Client: My target is a DUF503 domain-containing protein from Actinomycetota, possibly just one domain of it: MYAAALRLEIRIPEARSLKDKRRIVKGLMGSLAGAFPVAVSEVGFQDQWQRATLGAALVAPQAGQLERIIHSVQHALRERPDIELLEVGISYLEER

My starting design is a 93-residue minibinder: MSEKEMKEFILRFAKMALEKIKKDPEDRLKYLMAFMLIKKLVSDSPEVQKAFKEFADLLKKVNDKEEPSEEEFKKLREALEKLIALAEKELSQ

Co-folded model of the target and the binder:
Amino acid sequence: MYAAALRLEIRIPEARSLKDKRRIVKGLMGSLAGAFPVAVSEVGFQDQWQRATLGAALVAPQAGQLERIIHSVQHALRERPDIELLEVGISYLEER
Amino acid sequence: MSEKEMKEFILRFAKMALEKIKKDPEDRLKYLMAFMLIKKLVSDSPEVQKAFKEFADLLKKVNDKEEPSEEEFKKLREALEKLIALAEKELSQ
Repeated sequence: MYAAALRLEIRIPEARSLKDKRRIVKGLMGSLAGAFPVAVSEVGFQDQWQRATLGAALVAPQAGQLERIIHSVQHALRERPDIELLEVGISYLEER
Repeated sequence: MSEKEMKEFILRFAKMALEKIKKDPEDRLKYLMAFMLIKKLVSDSPEVQKAFKEFADLLKKVNDKEEPSEEEFKKLREALEKLIALAEKELSQ
């Protein structure tokens, strides 16, 4: 059994207010949680218009499955025209 | 798997993340992993909610900085330790 956490640093260049940013981020988190077997939360820069740090976490029975889901999440984020993916940090745990 | 068994499983991973943090106290990604795991265990108890908010607020401060201090990481680790202990206590009830 494997667990992973993703730190997703994003920029939202078209956000024009904190309210606007929060709407975009809420939609993004809902989209990720709906498309992938991941829990998602905003964990940094909550008070900035054009920045957010998202945390995502998942578990999988095999490392290959975990890696495929992580790759798919990153791909989906990079295809979005309304955000800029600045950095991805990834951490793993294995329970034997 | 029962709900209790699932929560015990999640708690074990949260504890594993804490053990990694003890060896590498400034590993931000392990704190993030612990946060996401323990969030699944947080009850409506006021004591647990307060401890979770304290941990979450400290994590936010660390995540917002490029170079958090050793003291900030120490406070974050201590807040996580407290929260895990409270979650474990409730799960055993």

How does it sit?

Consultant: Every structure and change in binding I describe is computed, not measured. The binder lies across the target's strands. Its second helix puts Leu29, Leu32, Met33 and Met36 against a surface that includes the target's Ala5, Arg7, Val43, Gly55 and Ala57. From the first helix, Phe13 meets the target's Met1, Ala3, Leu93 and Glu95. On the other side, the binder's Asn63 and Asp64 hydrogen-bond to the target's backbone at Val43 and Phe45.

Client: Take that as the working design, with every swap made on the binder. The first trial pairs alanine 17 to proline with leucine 29 to arginine. Is that a stronger binder?

Consultant: No, it's predicted to be far weaker, with no reliable placement on the target. Ala17 only grazes the target's Leu93, but proline could disrupt the first helix. Leu29 rests against the target's Arg7 and Gly89 through Ser91, where another positive charge might be repelled. Either swap could be responsible.

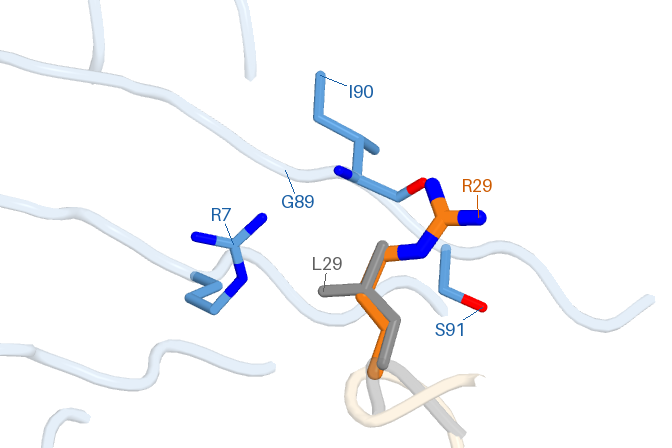
Leucine 29 to arginine, overlaid on the earlier pose near the target's Arg7, Ile90 and Ser91, with the old side chain gray, the new one orange and target residues blue. Dashes in these pictures mark polar contacts in a single prediction; a bond that most other predictions lack is treated as absent in the text.

Client: Is leucine 32 to tyrosine a gain-of-affinity swap?

Consultant: No, it sharply reduces predicted affinity. Leu32 fits against the target's Arg7, Val43 and Gly55, while the tyrosine variant has no dependable bound structure. A large ring with a polar tip probably suits that spot poorly.

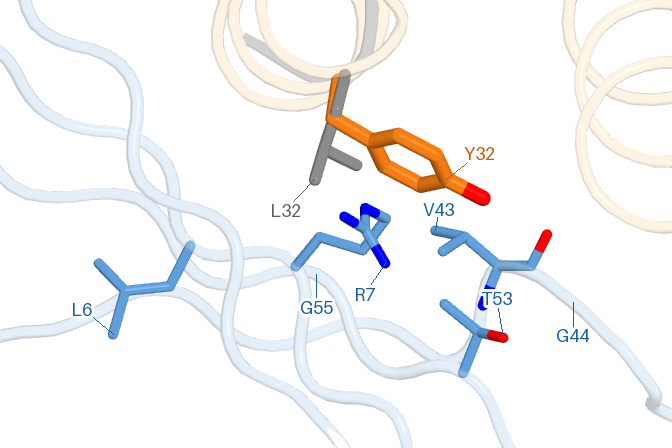
Leucine 32 to tyrosine, overlaid on the earlier pose near the target's Arg7, Val43 and Gly55.

Client: Which way does arginine 12 to leucine shift affinity?

Consultant: Downward; predicted affinity drops steeply. Arg12 forms a salt bridge with the target's Glu95, which uncharged leucine cannot do. The variant's placement becomes uncertain, suggesting that this charge pair helps anchor the first helix.

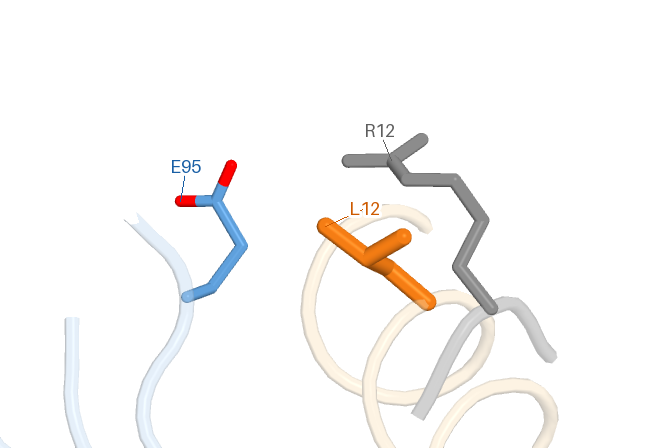
Arginine 12 to leucine beside the target's Glu95.

Client: Should I worry about asparagine 63 to methionine?

Consultant: Yes, binding is predicted to worsen. Asn63 hydrogen-bonds to the backbone of the target's Val43. Methionine gives that up, and its long, flexible chain may offer too little in return, though the modelled complex is too uncertain to show what it touches.

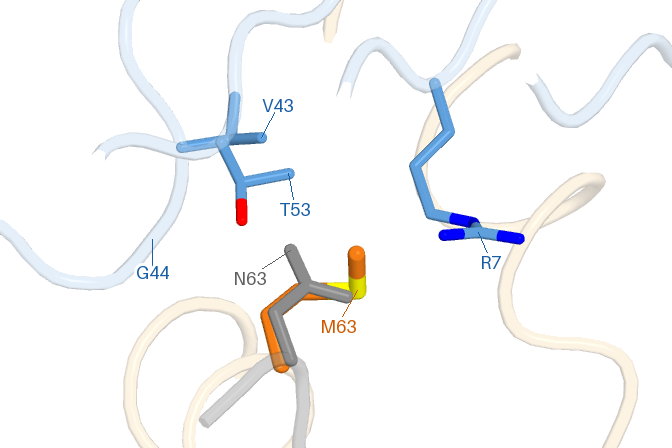
Asparagine 63 to methionine near the target's Val43, Gly44 and Thr53.

Client: Does phenylalanine 35 to alanine make a stronger binder?

Consultant: No, it's expected to bind about as well. Phe35 leans on the target's Val43, whereas alanine makes no lasting contact. Elsewhere, the binder's Ile10 and Leu37 reach the target's Val59 and Ala57, while its Lys39 and Asp64 lose hydrogen bonds. The ring seems dispensable, but the working design stays as it is.

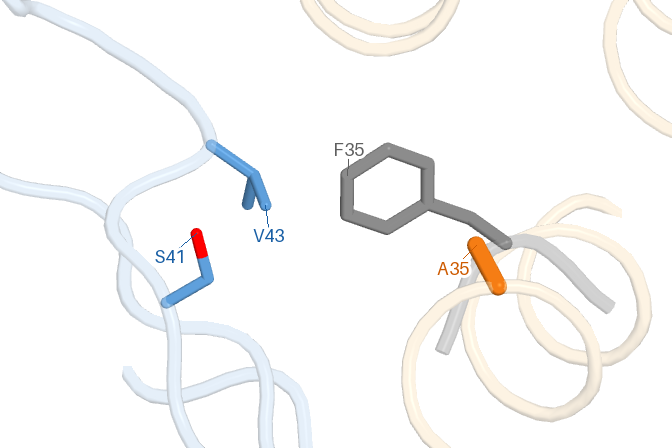
Phenylalanine 35 to alanine beside the target's Ser41 and Val43.

Client: Is there an affinity gain from phenylalanine 13 to lysine with lysine 20 to glycine?

Consultant: No, modelled affinity falls a long way, and no convincing complex emerges. Lysine puts a charge where Phe13 covers a largely nonpolar patch. Glycine removes the side chain that Lys20 lays on the target's Leu93 and may loosen the helix. I can't separate those effects.

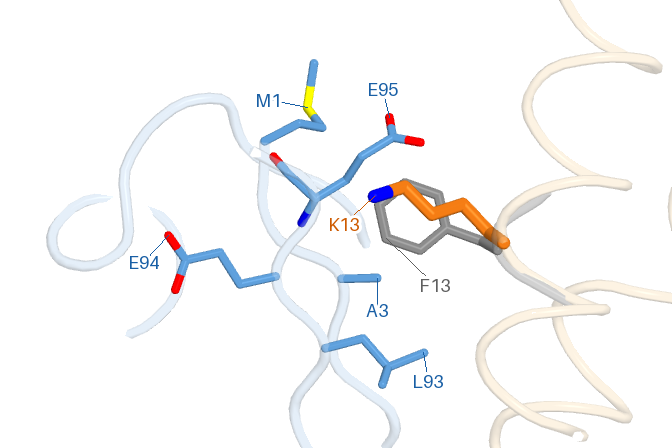
Phenylalanine 13 to lysine, overlaid on the earlier pose near the target's Met1, Ala3, Leu93 and Glu95.

Client: Where does lysine 39 to aspartate take affinity?

Consultant: Downward; it likely drops, and the binder's position becomes doubtful. Lys39 hydrogen-bonds to the target's Ser41 from the second helix. That bond also disappears in the Ala35 variant without a net penalty, so the shorter, negatively charged side chain may itself be the trouble.

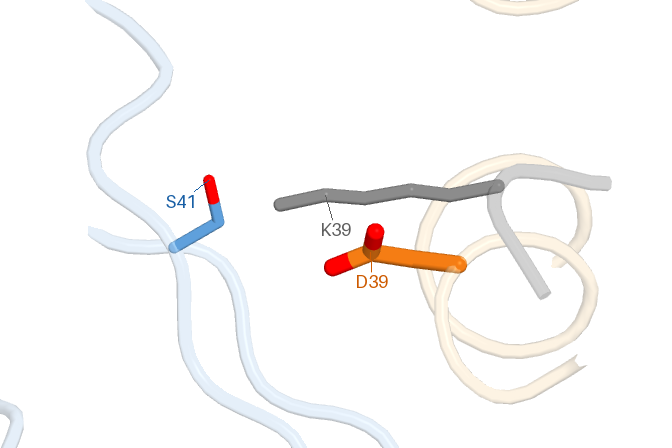
Lysine 39 to aspartate beside the target's Ser41.

Client: Is lysine 30 to valine cause for concern?

Consultant: Yes, predicted binding gets much worse, with no trustworthy arrangement of the two chains. Lys30 hydrogen-bonds to the target's Ser91 and the backbone of its Tyr92, and lies along its Leu93. Valine has neither the reach nor the amino group, which plausibly explains the loss.

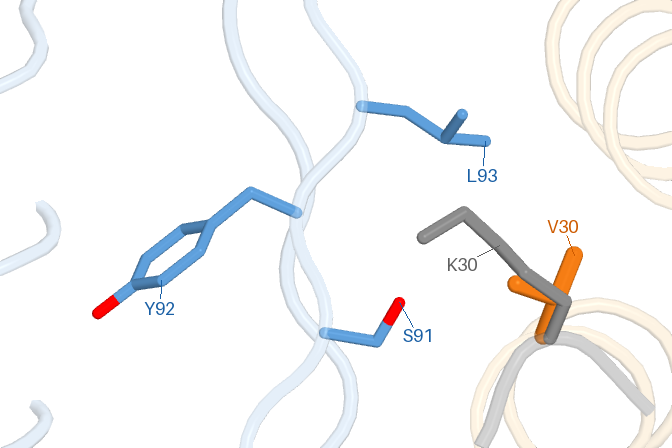
Lysine 30 to valine near the target's Ser91, Tyr92 and Leu93.

Client: Is the methionine 36 to leucine variant a stronger binder?

Consultant: Yes, it's predicted to be stronger, and it becomes the working design. Met36 spreads over the target's Ala39 through Ser41, plus Gly55 and Ala57. Leu36 concentrates on the target's Gly55, Ala56 and Ala57. Such small residues leave the strand open to close packing, and leucine's forked tip probably fits it more snugly.

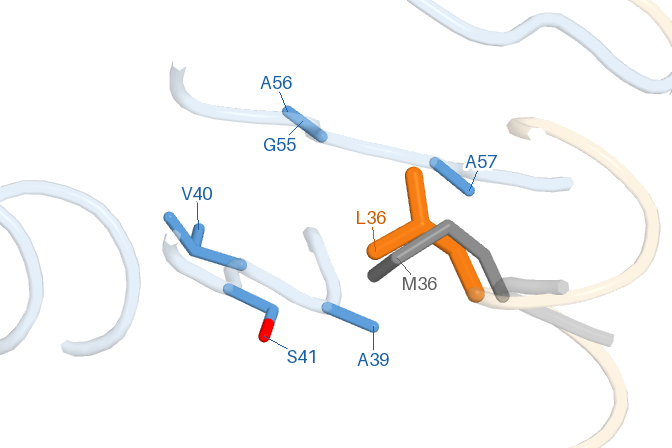
Methionine 36 to leucine among the target's Ala39 through Ser41 and Gly55 through Ala57.

Client: Do phenylalanine 13 to tyrosine and asparagine 63 to isoleucine together gain affinity?

Consultant: No, they greatly reduce computed affinity and leave the docking unsettled. Phe13 now also touches the target's Tyr2 and Val59, and tyrosine's hydroxyl may be hard to accommodate there. Isoleucine cannot make Asn63's hydrogen bond to the target's Val43. This trial alone can't assign the blame.

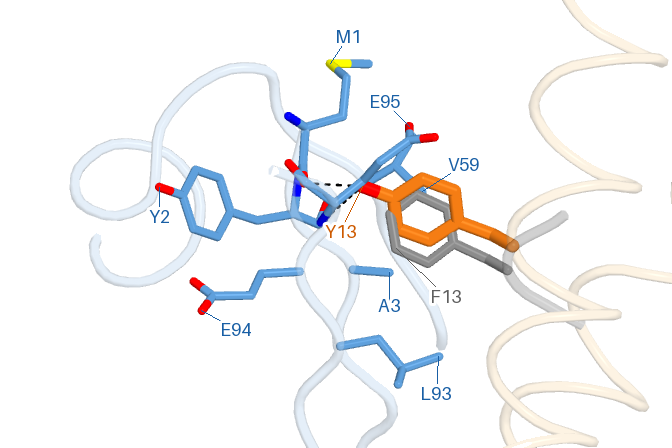
Phenylalanine 13 to tyrosine near the target's Met1, Tyr2, Ala3, Val59 and Leu93.

Client: In which direction does leucine 29 to methionine move affinity?

Consultant: Upward; affinity likely rises, so Met29 joins the working design. It keeps leucine's contacts with the target's Arg7, Gly89, Ile90 and Ser91 and extends to Ala5 and Leu6. The longer chain seems to bridge neighbouring strands without adding a charge.

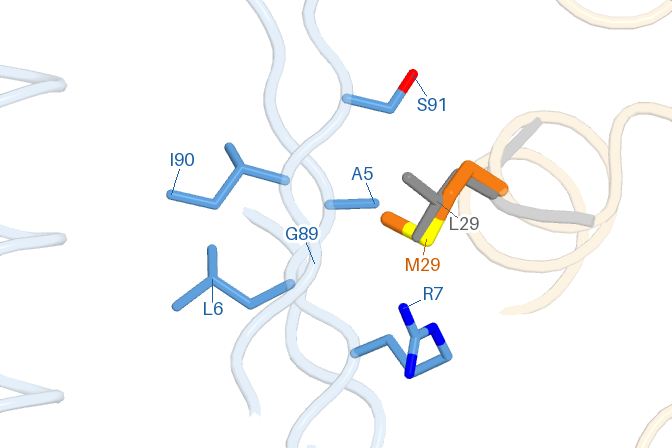
Leucine 29 to methionine among the target's Ala5 through Arg7 and Gly89 through Ser91.

Client: Should leucine 32 to histidine worry me?

Consultant: Yes, binding is predicted to suffer badly. Of leucine's partners on the target, histidine keeps Val43 but loses Arg7 and Gly55. The binder's Asp64 also loses its backbone hydrogen bond, and added contacts from its Met16 and Leu36 don't compensate. A flat, polar ring appears to be a poor stand-in for leucine.

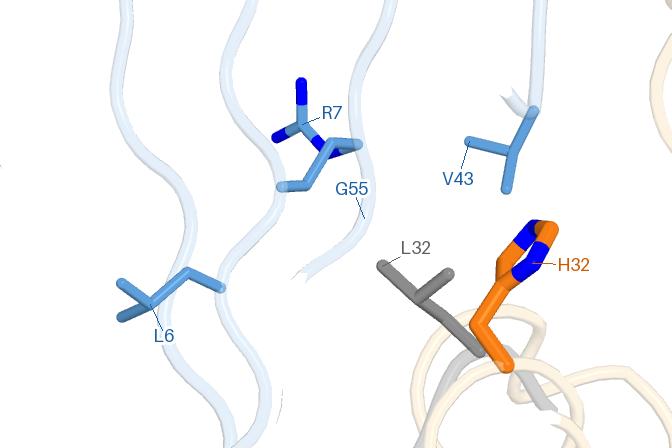
Leucine 32 to histidine near the target's Arg7, Val43 and Gly55.

Client: Is the binder stronger with lysine 40 to methionine and aspartate 64 to asparagine?

Consultant: Yes, stronger in the prediction, and both swaps carry forward. At the second helix, Lys40 touches only the target's Ala39, while Met40 adds Ala57 and Leu58, a nonpolar surface that should suit it. In the binder's loop, Asn64 keeps aspartate's hydrogen bond to the backbone of the target's Phe45 but sheds the charge. Either or both could supply the gain.

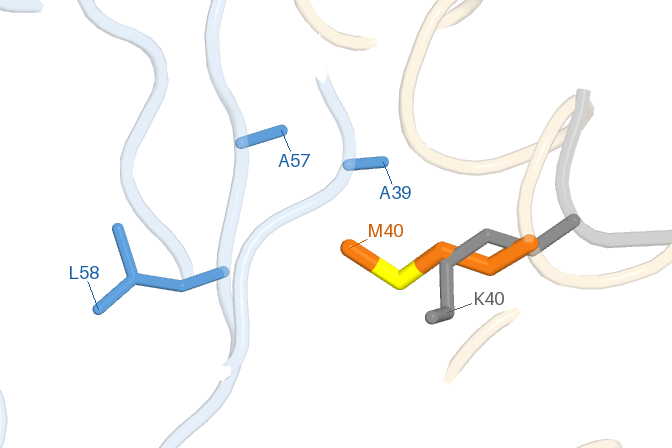
Lysine 40 to methionine beside the target's Ala39, Ala57 and Leu58.

Client: Does leucine 36 to valine bring an affinity gain?

Consultant: No, it cuts predicted affinity heavily. Valine still touches the target's Gly55 through Ala57 and adds Ala39, though the binder's Met40 loses the target's Ala57 and its Arg12 packs less against Glu95. Those contacts hardly explain so large a drop. Valine may be too short to fill the space, and it favors helices less than leucine or methionine does.

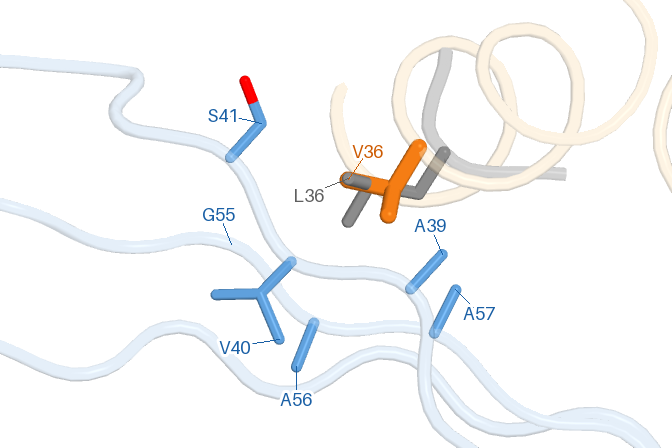
Leucine 36 to valine near the target's Ala39 and Gly55 through Ala57.

Client: Which way does affinity go with arginine 12 to lysine plus leucine 32 to asparagine?

Consultant: Downward; the expected drop is large. Lys12 preserves the salt bridge to the target's Glu95, but Asn32 loses the target's Arg7 and Gly55 and only brushes Val43. New hydrogen bonds from the binder's Lys39 and Asn64 don't rescue it. I suspect the small, polar Asn32, although neither swap is isolated.

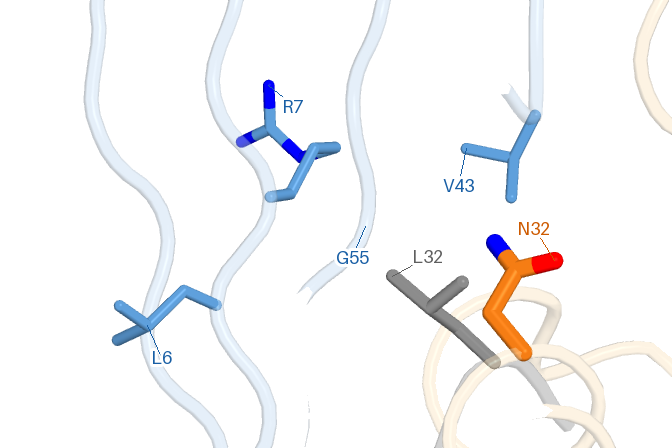
Leucine 32 to asparagine near the target's Arg7, Val43 and Gly55.

Client: Do I need to worry about leucine 32 to glutamate?

Consultant: Yes, modelled binding is far worse. Glutamate forms a salt bridge with the target's Arg7 and still touches Val43, but loses Gly55. Shielding a charge from water is costly, and the bridge apparently doesn't repay that cost or replace leucine's nonpolar packing.

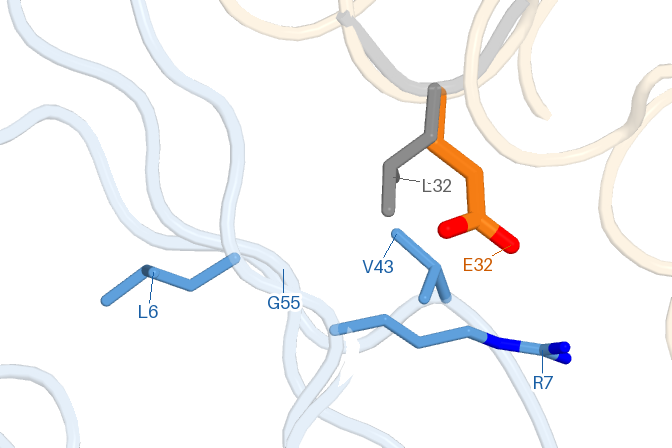
Leucine 32 to glutamate near the target's Arg7, Val43 and Gly55.

Client: Does asparagine 63 to isoleucine, on its own, give a stronger binder?

Consultant: Yes, it's predicted to be stronger, and it enters the working design. Ile63 trades the backbone hydrogen bond for packing against the target's Val43. The binder's Lys60 now reaches that valine too, while its Asn64 rests on the target's Phe45 and hydrogen-bonds to Thr53. Compact, branched isoleucine may fit where methionine doesn't. This also casts suspicion on Tyr13 in the earlier pairing, although the surrounding design differs.

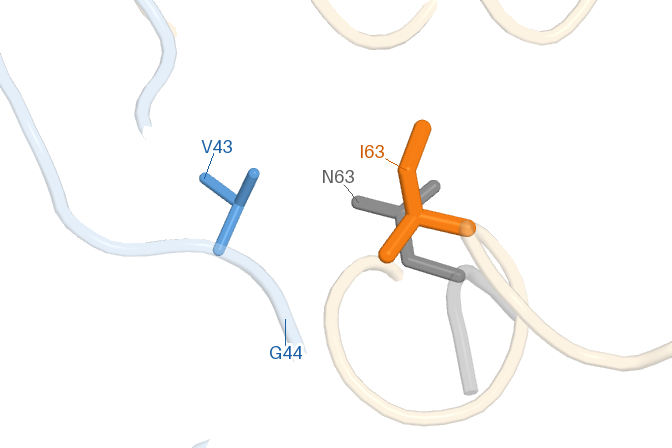
Asparagine 63 to isoleucine beside the target's Val43 and Gly44.

Client: Is leucine 32 to isoleucine with asparagine 64 to glutamine a gain in affinity?

Consultant: No, predicted affinity is about unchanged, so neither is kept. Ile32 holds the target's Arg7 but loses Val43 and Gly55, while the binder's Leu59 picks up Val43. Gln64 stays against the target's Phe45 and hydrogen-bonds to its backbone instead of to Thr53. Position 32 seems to tolerate a similar aliphatic side chain, though the two swaps could be offsetting each other.

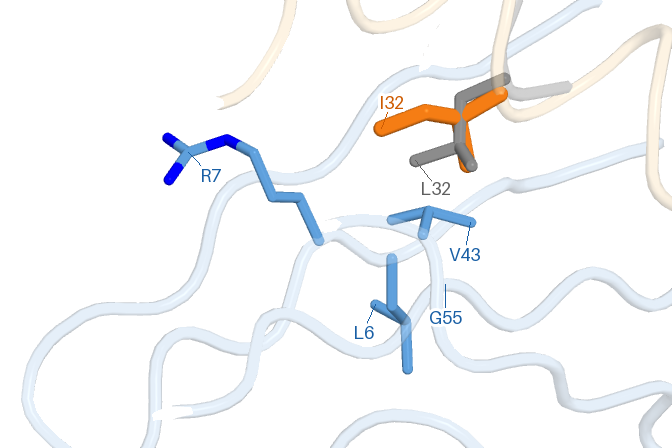
Leucine 32 to isoleucine near the target's Arg7, Val43 and Gly55.

Client: How does affinity shift with phenylalanine 13 to tryptophan and lysine 30 to glutamate?

Consultant: Downward; it likely plunges, and the variant has no credible docked position. Tryptophan may crowd Phe13's site among the target's Met1 through Ala3, Val59 and Leu93 through Glu95. Glutamate reverses the charge of Lys30, which hydrogen-bonds to the target's Ser91 and lies on Leu93. Both could contribute.

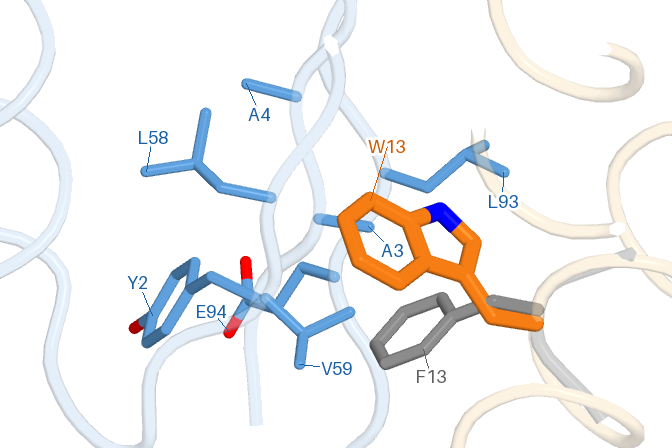
Phenylalanine 13 to tryptophan, overlaid on the earlier pose near the target's Tyr2, Ala3, Val59 and Leu93.

Client: Which design comes out best overall?

Consultant: The working design, carrying leucine 29 to methionine, methionine 36 to leucine, lysine 40 to methionine, asparagine 63 to isoleucine and aspartate 64 to asparagine. It's predicted to bind far better than the start, with a confidently modelled interface.

Its sequence is: MSEKEMKEFILRFAKMALEKIKKDPEDRMKYLMAFLLIKMLVSDSPEVQKAFKEFADLLKKVINKEEPSEEEFKKLREALEKLIALAEKELSQ

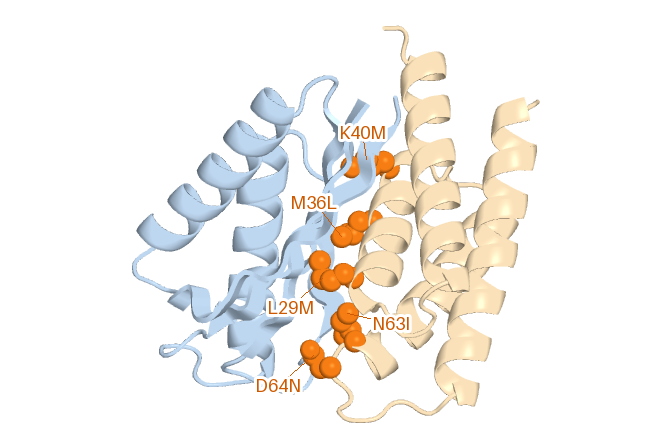
The whole final complex, with the target pale blue, the binder pale orange and side chains that differ from the start shown as orange spheres.

Client: So what does this target want from a binder?

Consultant: The predictions favor well-fitted nonpolar side chains across its strands. On the binder, that means Met29 reaching the target's Ala5 and Arg7, Leu32 between Arg7, Val43 and Gly55, Leu36 over Gly55 through Ala57, and Ile63 against Val43. The binder's Met40 and Asn64 help as a pair. Its Met33 is central but untested, and its Phe13 looks worth keeping, though every replacement there comes with another swap.

Around that core, the predictions favor a positive charge at binder position 12 for the target's Glu95, and Lys30 for the target's Ser91. They argue against polar, charged or aromatic side chains at binder position 32, valine at 30 or 36, aspartate at 39 and methionine at 63. Here, a side chain's shape and fit appear to matter more than simply adding a contact or a salt bridge.